# Reshaping a minibinder for a bacterial chaperone

The target is a bacterial nitrate reductase molybdenum cofactor assembly chaperone.

Target sequence: MSRFIVGNTFEQLAALLSHPHFNFLDLAQALAETVESKHATRHIRAFLKEVEWLTITDLQELYSKTFDLNPVTSPALSVHLFGVESFKRSHLMVGLLDMYRNASYVSTGESADHMSTVIGFLPCASPVDRKELSTYVILPGLTKMADFLASKNNHYAHLLRAACEIVETEAGKETAYA

Starting binder sequence: MTEKEINKEKEKFLEKFKKEVEKALKEGKITKEQADKLLDEFWARTNIMFFANDGKMSSESYEEGLKLIDEYN

Folding the sequences together gives this model.
Amino acid sequence: MSRFIVGNTFEQLAALLSHPHFNFLDLAQALAETVESKHATRHIRAFLKEVEWLTITDLQELYSKTFDLNPVTSPALSVHLFGVESFKRSHLMVGLLDMYRNASYVSTGESADHMSTVIGFLPCASPVDRKELSTYVILPGLTKMADFLASKNNHYAHLLRAACEIVETEAGKETAYA
Amino acid sequence: MTEKEINKEKEKFLEKFKKEVEKALKEGKITKEQADKLLDEFWARTNIMFFANDGKMSSESYEEGLKLIDEYN
């Protein structure tokens, strides 16, 4: 049990969707124990079953092959919505950056539309923004990513399925993150 | 829809919301700082929602924005 996993569900999820640190498996286990959705728990445990035997170095390599440099799937949500070069993506990026500035949200250096950046913002978002981002940006992007990763038998497909379930069930709550 | 068409729809909603915020400010229901915050937040939301939803904003999203004005009162 890691005491280092202190935060709300979205902060924990965002950390799991970022480059793995030594506490990655502990974080995933803690999230599986705390999320309300049994479907999300099942997906997290399926993910853990497939990766729990990996060293931290192996986990970091898996993450990098999946989401970094020459990724199996882009971690930038808006790429899945509009493609790489779209005026819609440019405007969405401006809107995200404005939302982060308005909320004094400091991201960890990933792009504004990186799945971990947007999900990590949700605790700072107004209820309206949290619901709209989840519906129109996060869920559509994550669903396409999860479907593609599943088609490639990539272990992260399970984690992205859990992320979809968590976002769908948690972002609509009016009081948890005000 | 083209970029120009989406921006045109976005500007319609921005002006509509701006009028509601200005009304609330004039009536003393919100402060200037609250009005500026509401406008900044709505601007950011529209840059996301209108382009993510092909030039549309749901009536529910707009009504939720109006409710924020009331919450400050």

All structures and effects on binding here are a computer model's plausible guesses, not measurements.

## The binder's second helix and its neighbours

The first trial changes the binder with Arg45Tyr and Met49Glu, and its predicted hold on the target is far weaker. Arg45 originally forms a salt bridge with target Asp129, while Met49 rests against target Glu132 and Tyr136. The variant has no reliable placement, perhaps because it removes a positive charge and adds a negative one beside an acidic patch.

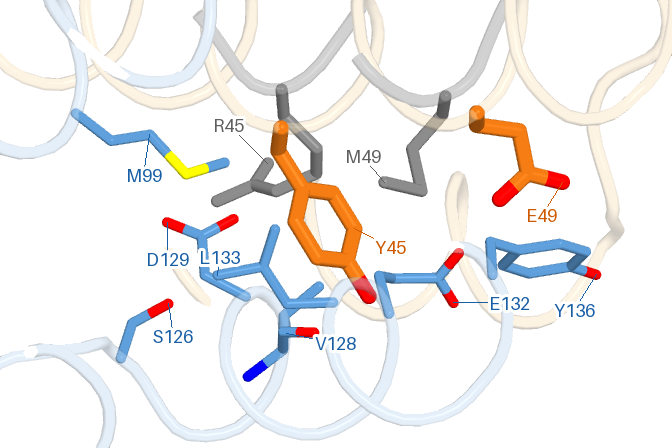
Arg45Tyr and Met49Glu overlaid on the earlier pose, with old side chains gray, new ones orange, and target residues, including Asp129, Glu132 and Tyr136, blue. Each close-up shows one of several predicted models, with close polar atoms joined by dashes; a bond that most other predictions lack is treated as absent in the text.

Judged against the baseline (the best design so far), Glu41Asn with Ala52Phe confers greatly diminished predicted binding. Glu41 only grazes target Asn102, and Ala52 lies just within reach of target Phe82, Leu92 and Tyr136. A phenyl ring may be too bulky there, but the modelled complex is too uncertain to tell.

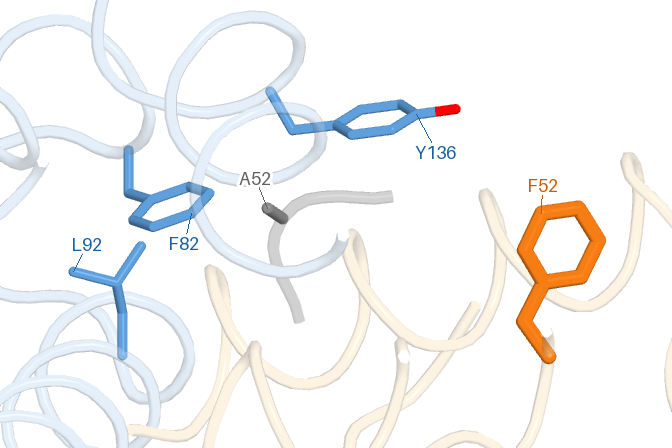
Ala52Phe overlaid on the earlier pose, beside target Phe82, Leu92 and Tyr136.

With Asn7Gln and Ala44Asn, the binder may well bind far less avidly, the model suggests. Asn7 hardly meets target His91, whereas Ala44 nestles against target Asp98 and Met99. No dependable arrangement emerges, possibly because asparagine needs more room than alanine.

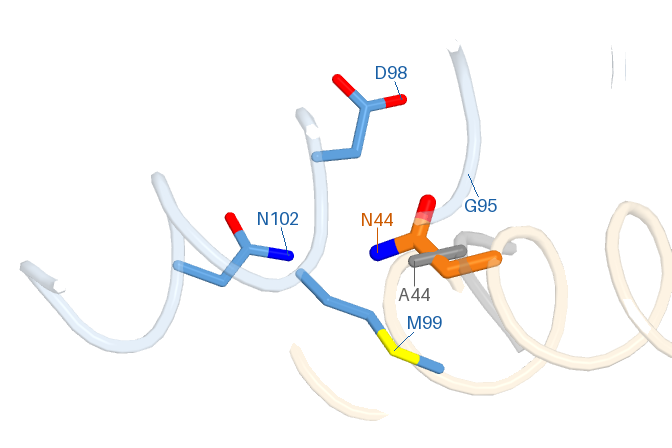
Ala44Asn beside target Asp98 and Met99.

With Arg45Met and Asp54Pro, the binder is expected to bind much less tightly. Arg45 and the loop residue Asp54 form salt bridges with target Asp129 and Lys88, respectively. Neither replacement carries a charge, which may be why the model cannot seat the binder convincingly.

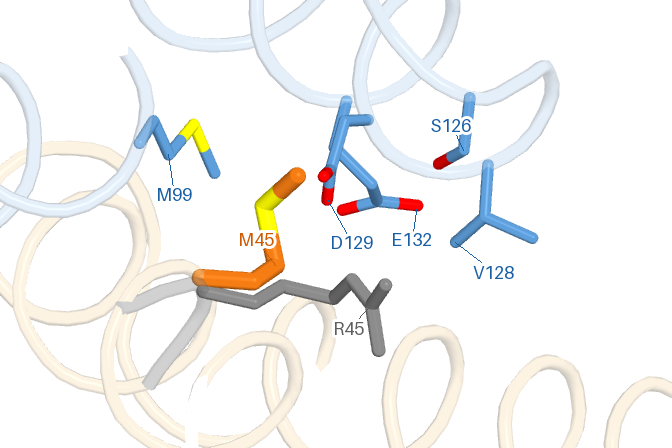
Arg45Met overlaid on the earlier pose, near target Met99, Val128 and Asp129.

In this model, Glu3Arg with Ala44Ser appears to leave the binder far worse at binding. Glu3, on the first helix, normally touches target Phe87 and hydrogen-bonds to target His91. Its charge is now reversed, and serine brings a hydroxyl to the spot beside target Met99. Either could explain the lack of a trustworthy complex.

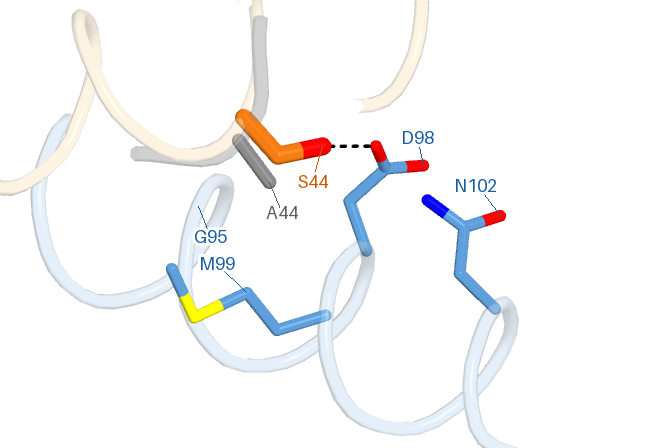
Ala44Ser near target Gly95, Asp98 and Met99.

In the Glu41Asp and Ala52Leu variant, the binder's predicted hold is weaker. Asp41 gains a hydrogen bond to target Asn102, and Leu52 presses against target Phe82 and Tyr136. However, binder Asn53 loses its own contact with that tyrosine, so the added bulk may come at a neighbour's expense.

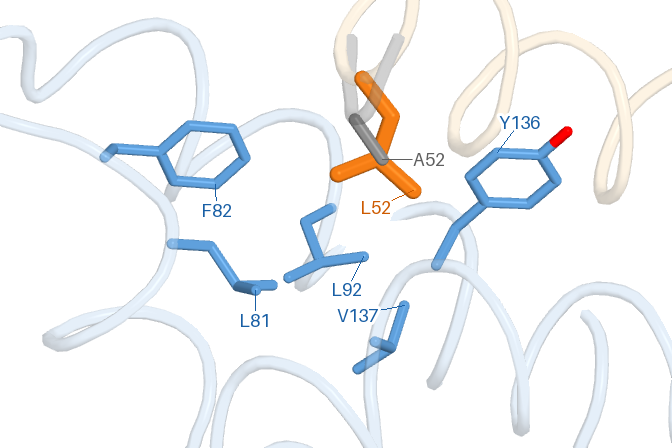
Ala52Leu beside target Phe82 and Tyr136.

Compared with the baseline, Met49Tyr with Glu64Arg confers essentially no change in computed binding. Tyr49 keeps the contact with target Glu132 and trades packing against target Tyr136 for a hydrogen bond to target Asp129. On the third helix, Arg64 gives up target Val128 and merely brushes target Ser126. Gains and losses may cancel, and neither substitution is kept.

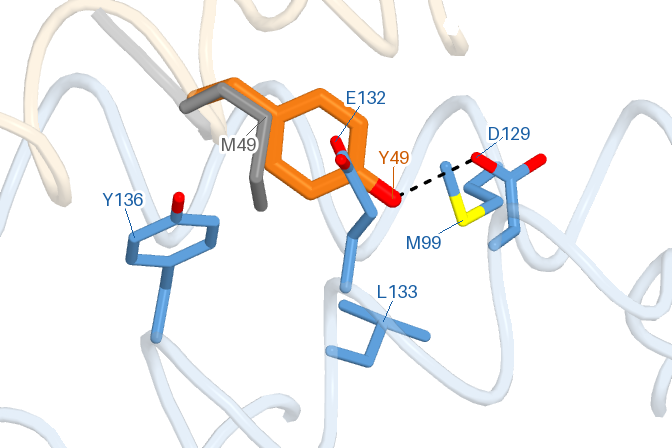
Met49Tyr among target Asp129, Glu132 and Tyr136.

With Asn47Asp and Ile48Tyr, the modelled binder may well bind much less avidly. Asn47 makes only glancing contacts, but Ile48 sits in a hydrophobic patch formed by target Gly95, Leu96, Met99 and Leu133. Tyrosine could overfill that patch, although the variant's placement is unresolved and the new charge at 47 may also matter.

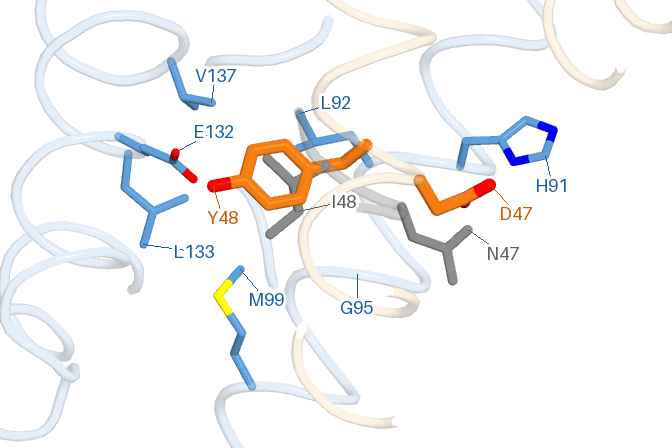
Asn47Asp and Ile48Tyr near target His91, Gly95, Met99 and Leu133.

## The rim and the central face

With Glu15Lys, the binder is expected to bind about as tightly as before. Neither side chain makes lasting contact with the target from this first-helix position, which probably explains the indifference to charge. The baseline stays.

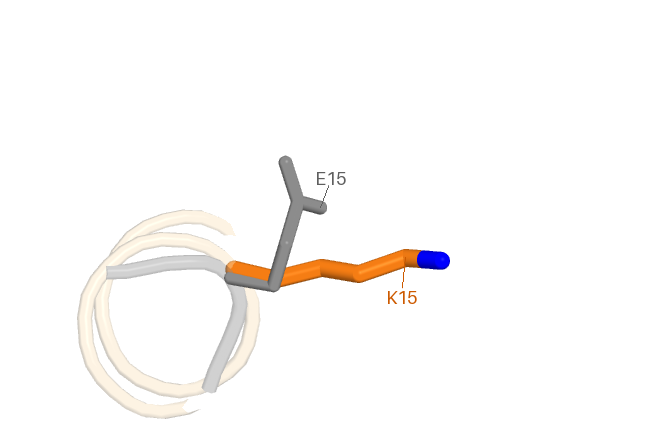
Glu15Lys, with no target residue close enough to draw.

Ala44Pro with Ser61Glu appears to leave the binder far worse at binding in the model, with no clear docking position. Proline may distort the helix where Ala44 meets target Asp98 and Met99. Meanwhile, glutamate replaces a serine that hydrogen-bonds to target Glu132, potentially setting two negative charges together.

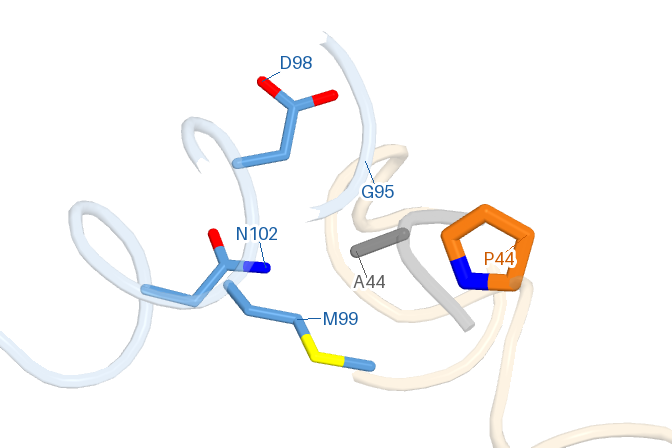
Ala44Pro overlaid on the earlier pose, beside target Asp98 and Met99.

In the Tyr62Trp and Leu68Glu variant, the predicted hold on the target is stronger. Both sit on the third helix, and neither original residue touches the target consistently. Glu68 now leans on target Val128, while Trp62 still makes no regular contact. That small difference does not establish which substitution helps, and both enter the baseline.

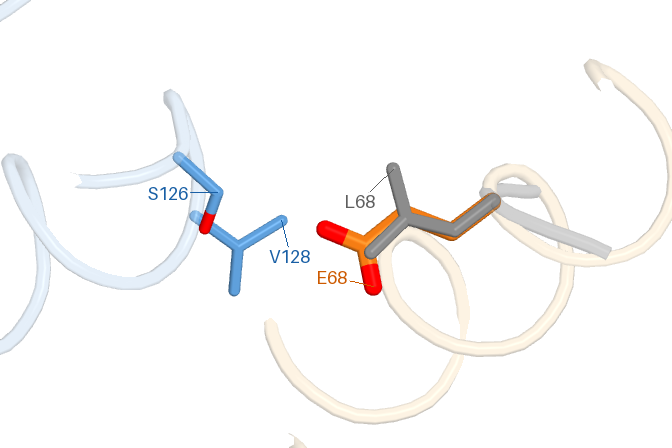
Leu68Glu near target Ser126 and Val128.

Against this new baseline, Ala52Met confers diminished predicted binding. Methionine lies against target Leu81, Phe82 and Tyr136, where alanine only skims the surface. The extra contacts do not explain the decline, but together with the phenylalanine and leucine trials, it suggests that position 52 suits a small residue.

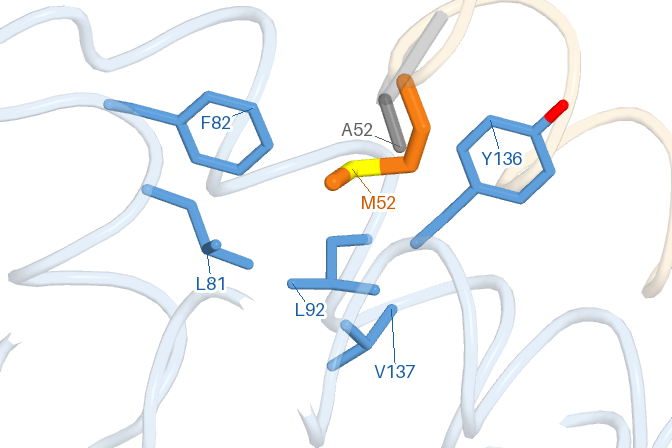
Ala52Met beside target Leu81, Phe82 and Tyr136.

With Asn7Lys and Asp54Gly, the prediction is for less avid binding. Position 7 remains at the fringe of target His91, while Gly54 loses the salt bridge to target Lys88. That loss, perhaps with a floppier loop, is the likelier cause.

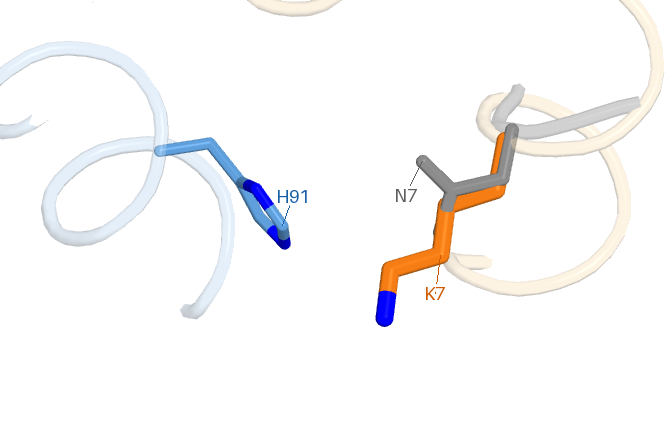
Asn7Lys near target His91.

## Along the target's helices, from His91 to Val128

With Asn47Glu and Glu68Arg, the binder is expected to bind more tightly. Where asparagine only grazed the target, the longer Glu47 hydrogen-bonds to target His91 and fits against both that ring and target Gly95. Binder Trp43 also settles against target Val94 and Asp98, and binder Ser58 gains a hydrogen bond to target Glu132. Binder positions 68 and 45 both lose their packing with target Val128. Glutamate's reach is a plausible explanation, though its effect is not isolated. Both substitutions carry forward.

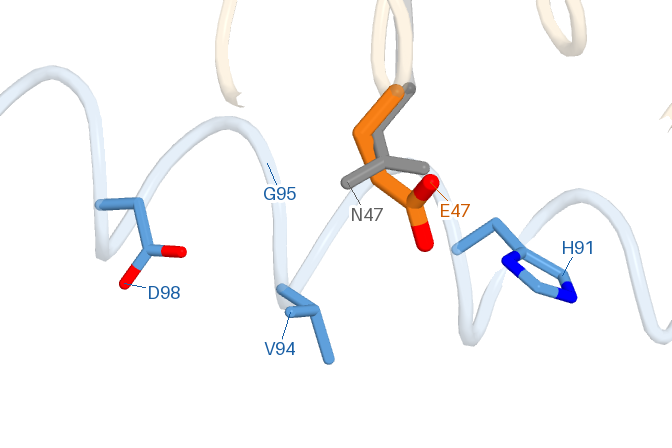
Asn47Glu beside target His91, Val94 and Gly95.

In this model, Glu41Met with Arg45Gln appears to leave the binder much worse at binding. Met41 rests on target Asn102, and Gln45 exchanges the salt bridge to target Asp129 for a hydrogen bond to target Glu132. Binder Arg68 picks up target Asp129 and Ser126, but binder Glu3 loses packing against target His91, and binder Glu64 loses a hydrogen bond to target Ser126. A salt bridge from elsewhere may be no substitute for Arg45's.

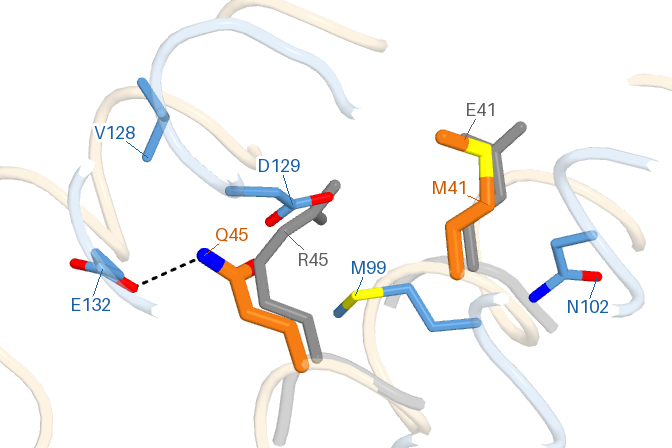
Glu41Met and Arg45Gln near target Asn102, Asp129 and Glu132.

In the Ala44Lys variant, the computed hold is far weaker, and the binder finds no credible placement. This trial isolates position 44, beside target Asp98 and Met99. Taken with the asparagine, serine and proline variants, it suggests a tight space suited to a small, nonpolar, helix-friendly residue.

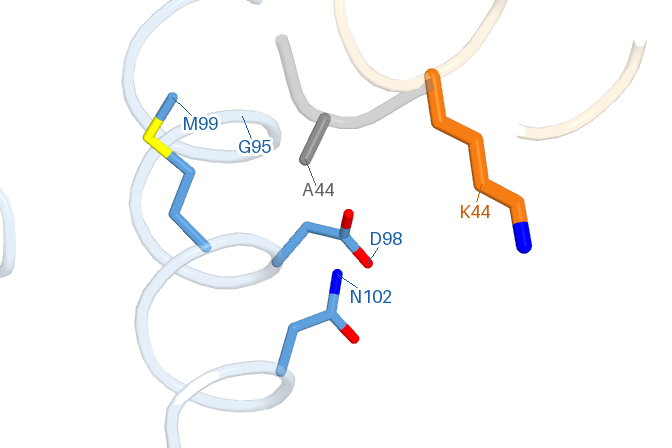
Ala44Lys beside target Asp98, Met99 and Asn102.

Judged against the baseline, Glu64Asp confers improved predicted binding. The shorter acid stays against target Val128 but drops the hydrogen bond to target Ser126, while binder Glu41 gains packing against target Asn102. These contacts do not clearly explain the improvement. Asp64 joins the baseline.

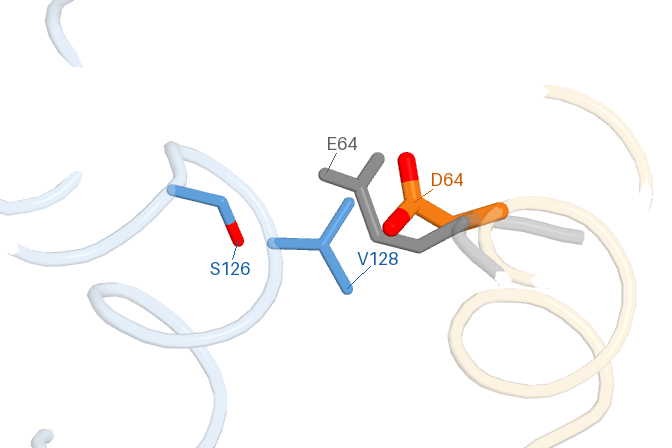
Glu64Asp near target Ser126 and Val128.

With Ile48Leu and Phe51Tyr, the modelled binder may well bind less avidly. Leu48 retains target Leu96, Met99 and Leu133 but loses target Leu92 and Gly95. Tyr51 retains target Phe87 and His91 but loses target Lys88. Even conservative substitutions seem to loosen this fit, and neither is kept.

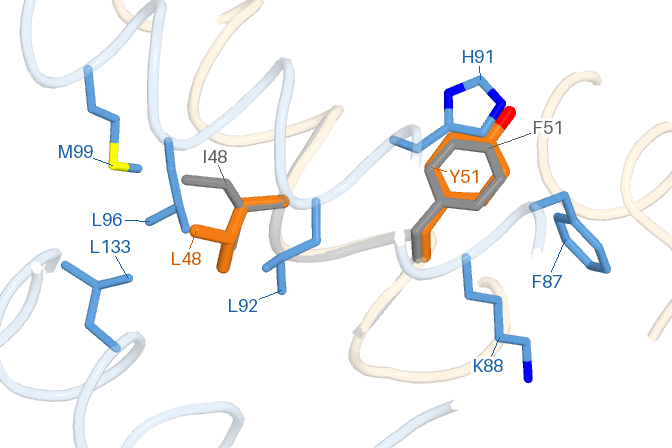
Ile48Leu and Phe51Tyr near target Phe87, Lys88, Leu92 and Met99.

## The whole interface

The best design carries Asn47Glu, Tyr62Trp, Glu64Asp and Leu68Arg, and is predicted to bind far better than the starting binder.

Final sequence: MTEKEINKEKEKFLEKFKKEVEKALKEGKITKEQADKLLDEFWARTEIMFFANDGKMSSESWEDGLKRIDEYN

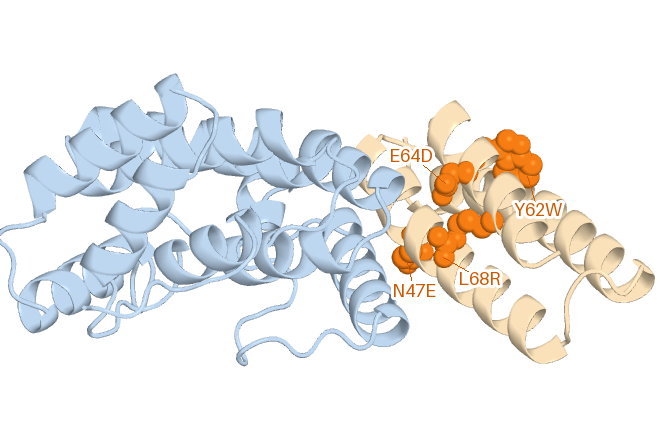
The final complex, with the target pale blue, the binder pale orange and side chains that differ from the start as orange spheres.

The predictions favor a binder whose second helix supplies closely fitted hydrophobic side chains: Ile48 in the patch around target Leu96, Met99 and Leu133, and Phe51 against target Phe87 and His91. They prefer alanine at binder positions 44 and 52, while position 49 seems able to accept tyrosine as well as methionine.

Around that core, they favor complementary polar partners: Arg45 for target Asp129, Asp54 for target Lys88, and Glu47 for target His91, although each was tested only alongside another substitution. Binder Ser58 and Ser61 offer hydroxyls to target Glu132, and the shorter acid is preferred at binder position 64.

The changes to avoid, by these predictions, are replacing Ala44, enlarging Ala52, reshaping the Ile48 and Phe51 pair, and removing the charges at 45 and 54. A larger side chain that touches more of this target does not necessarily improve predicted binding.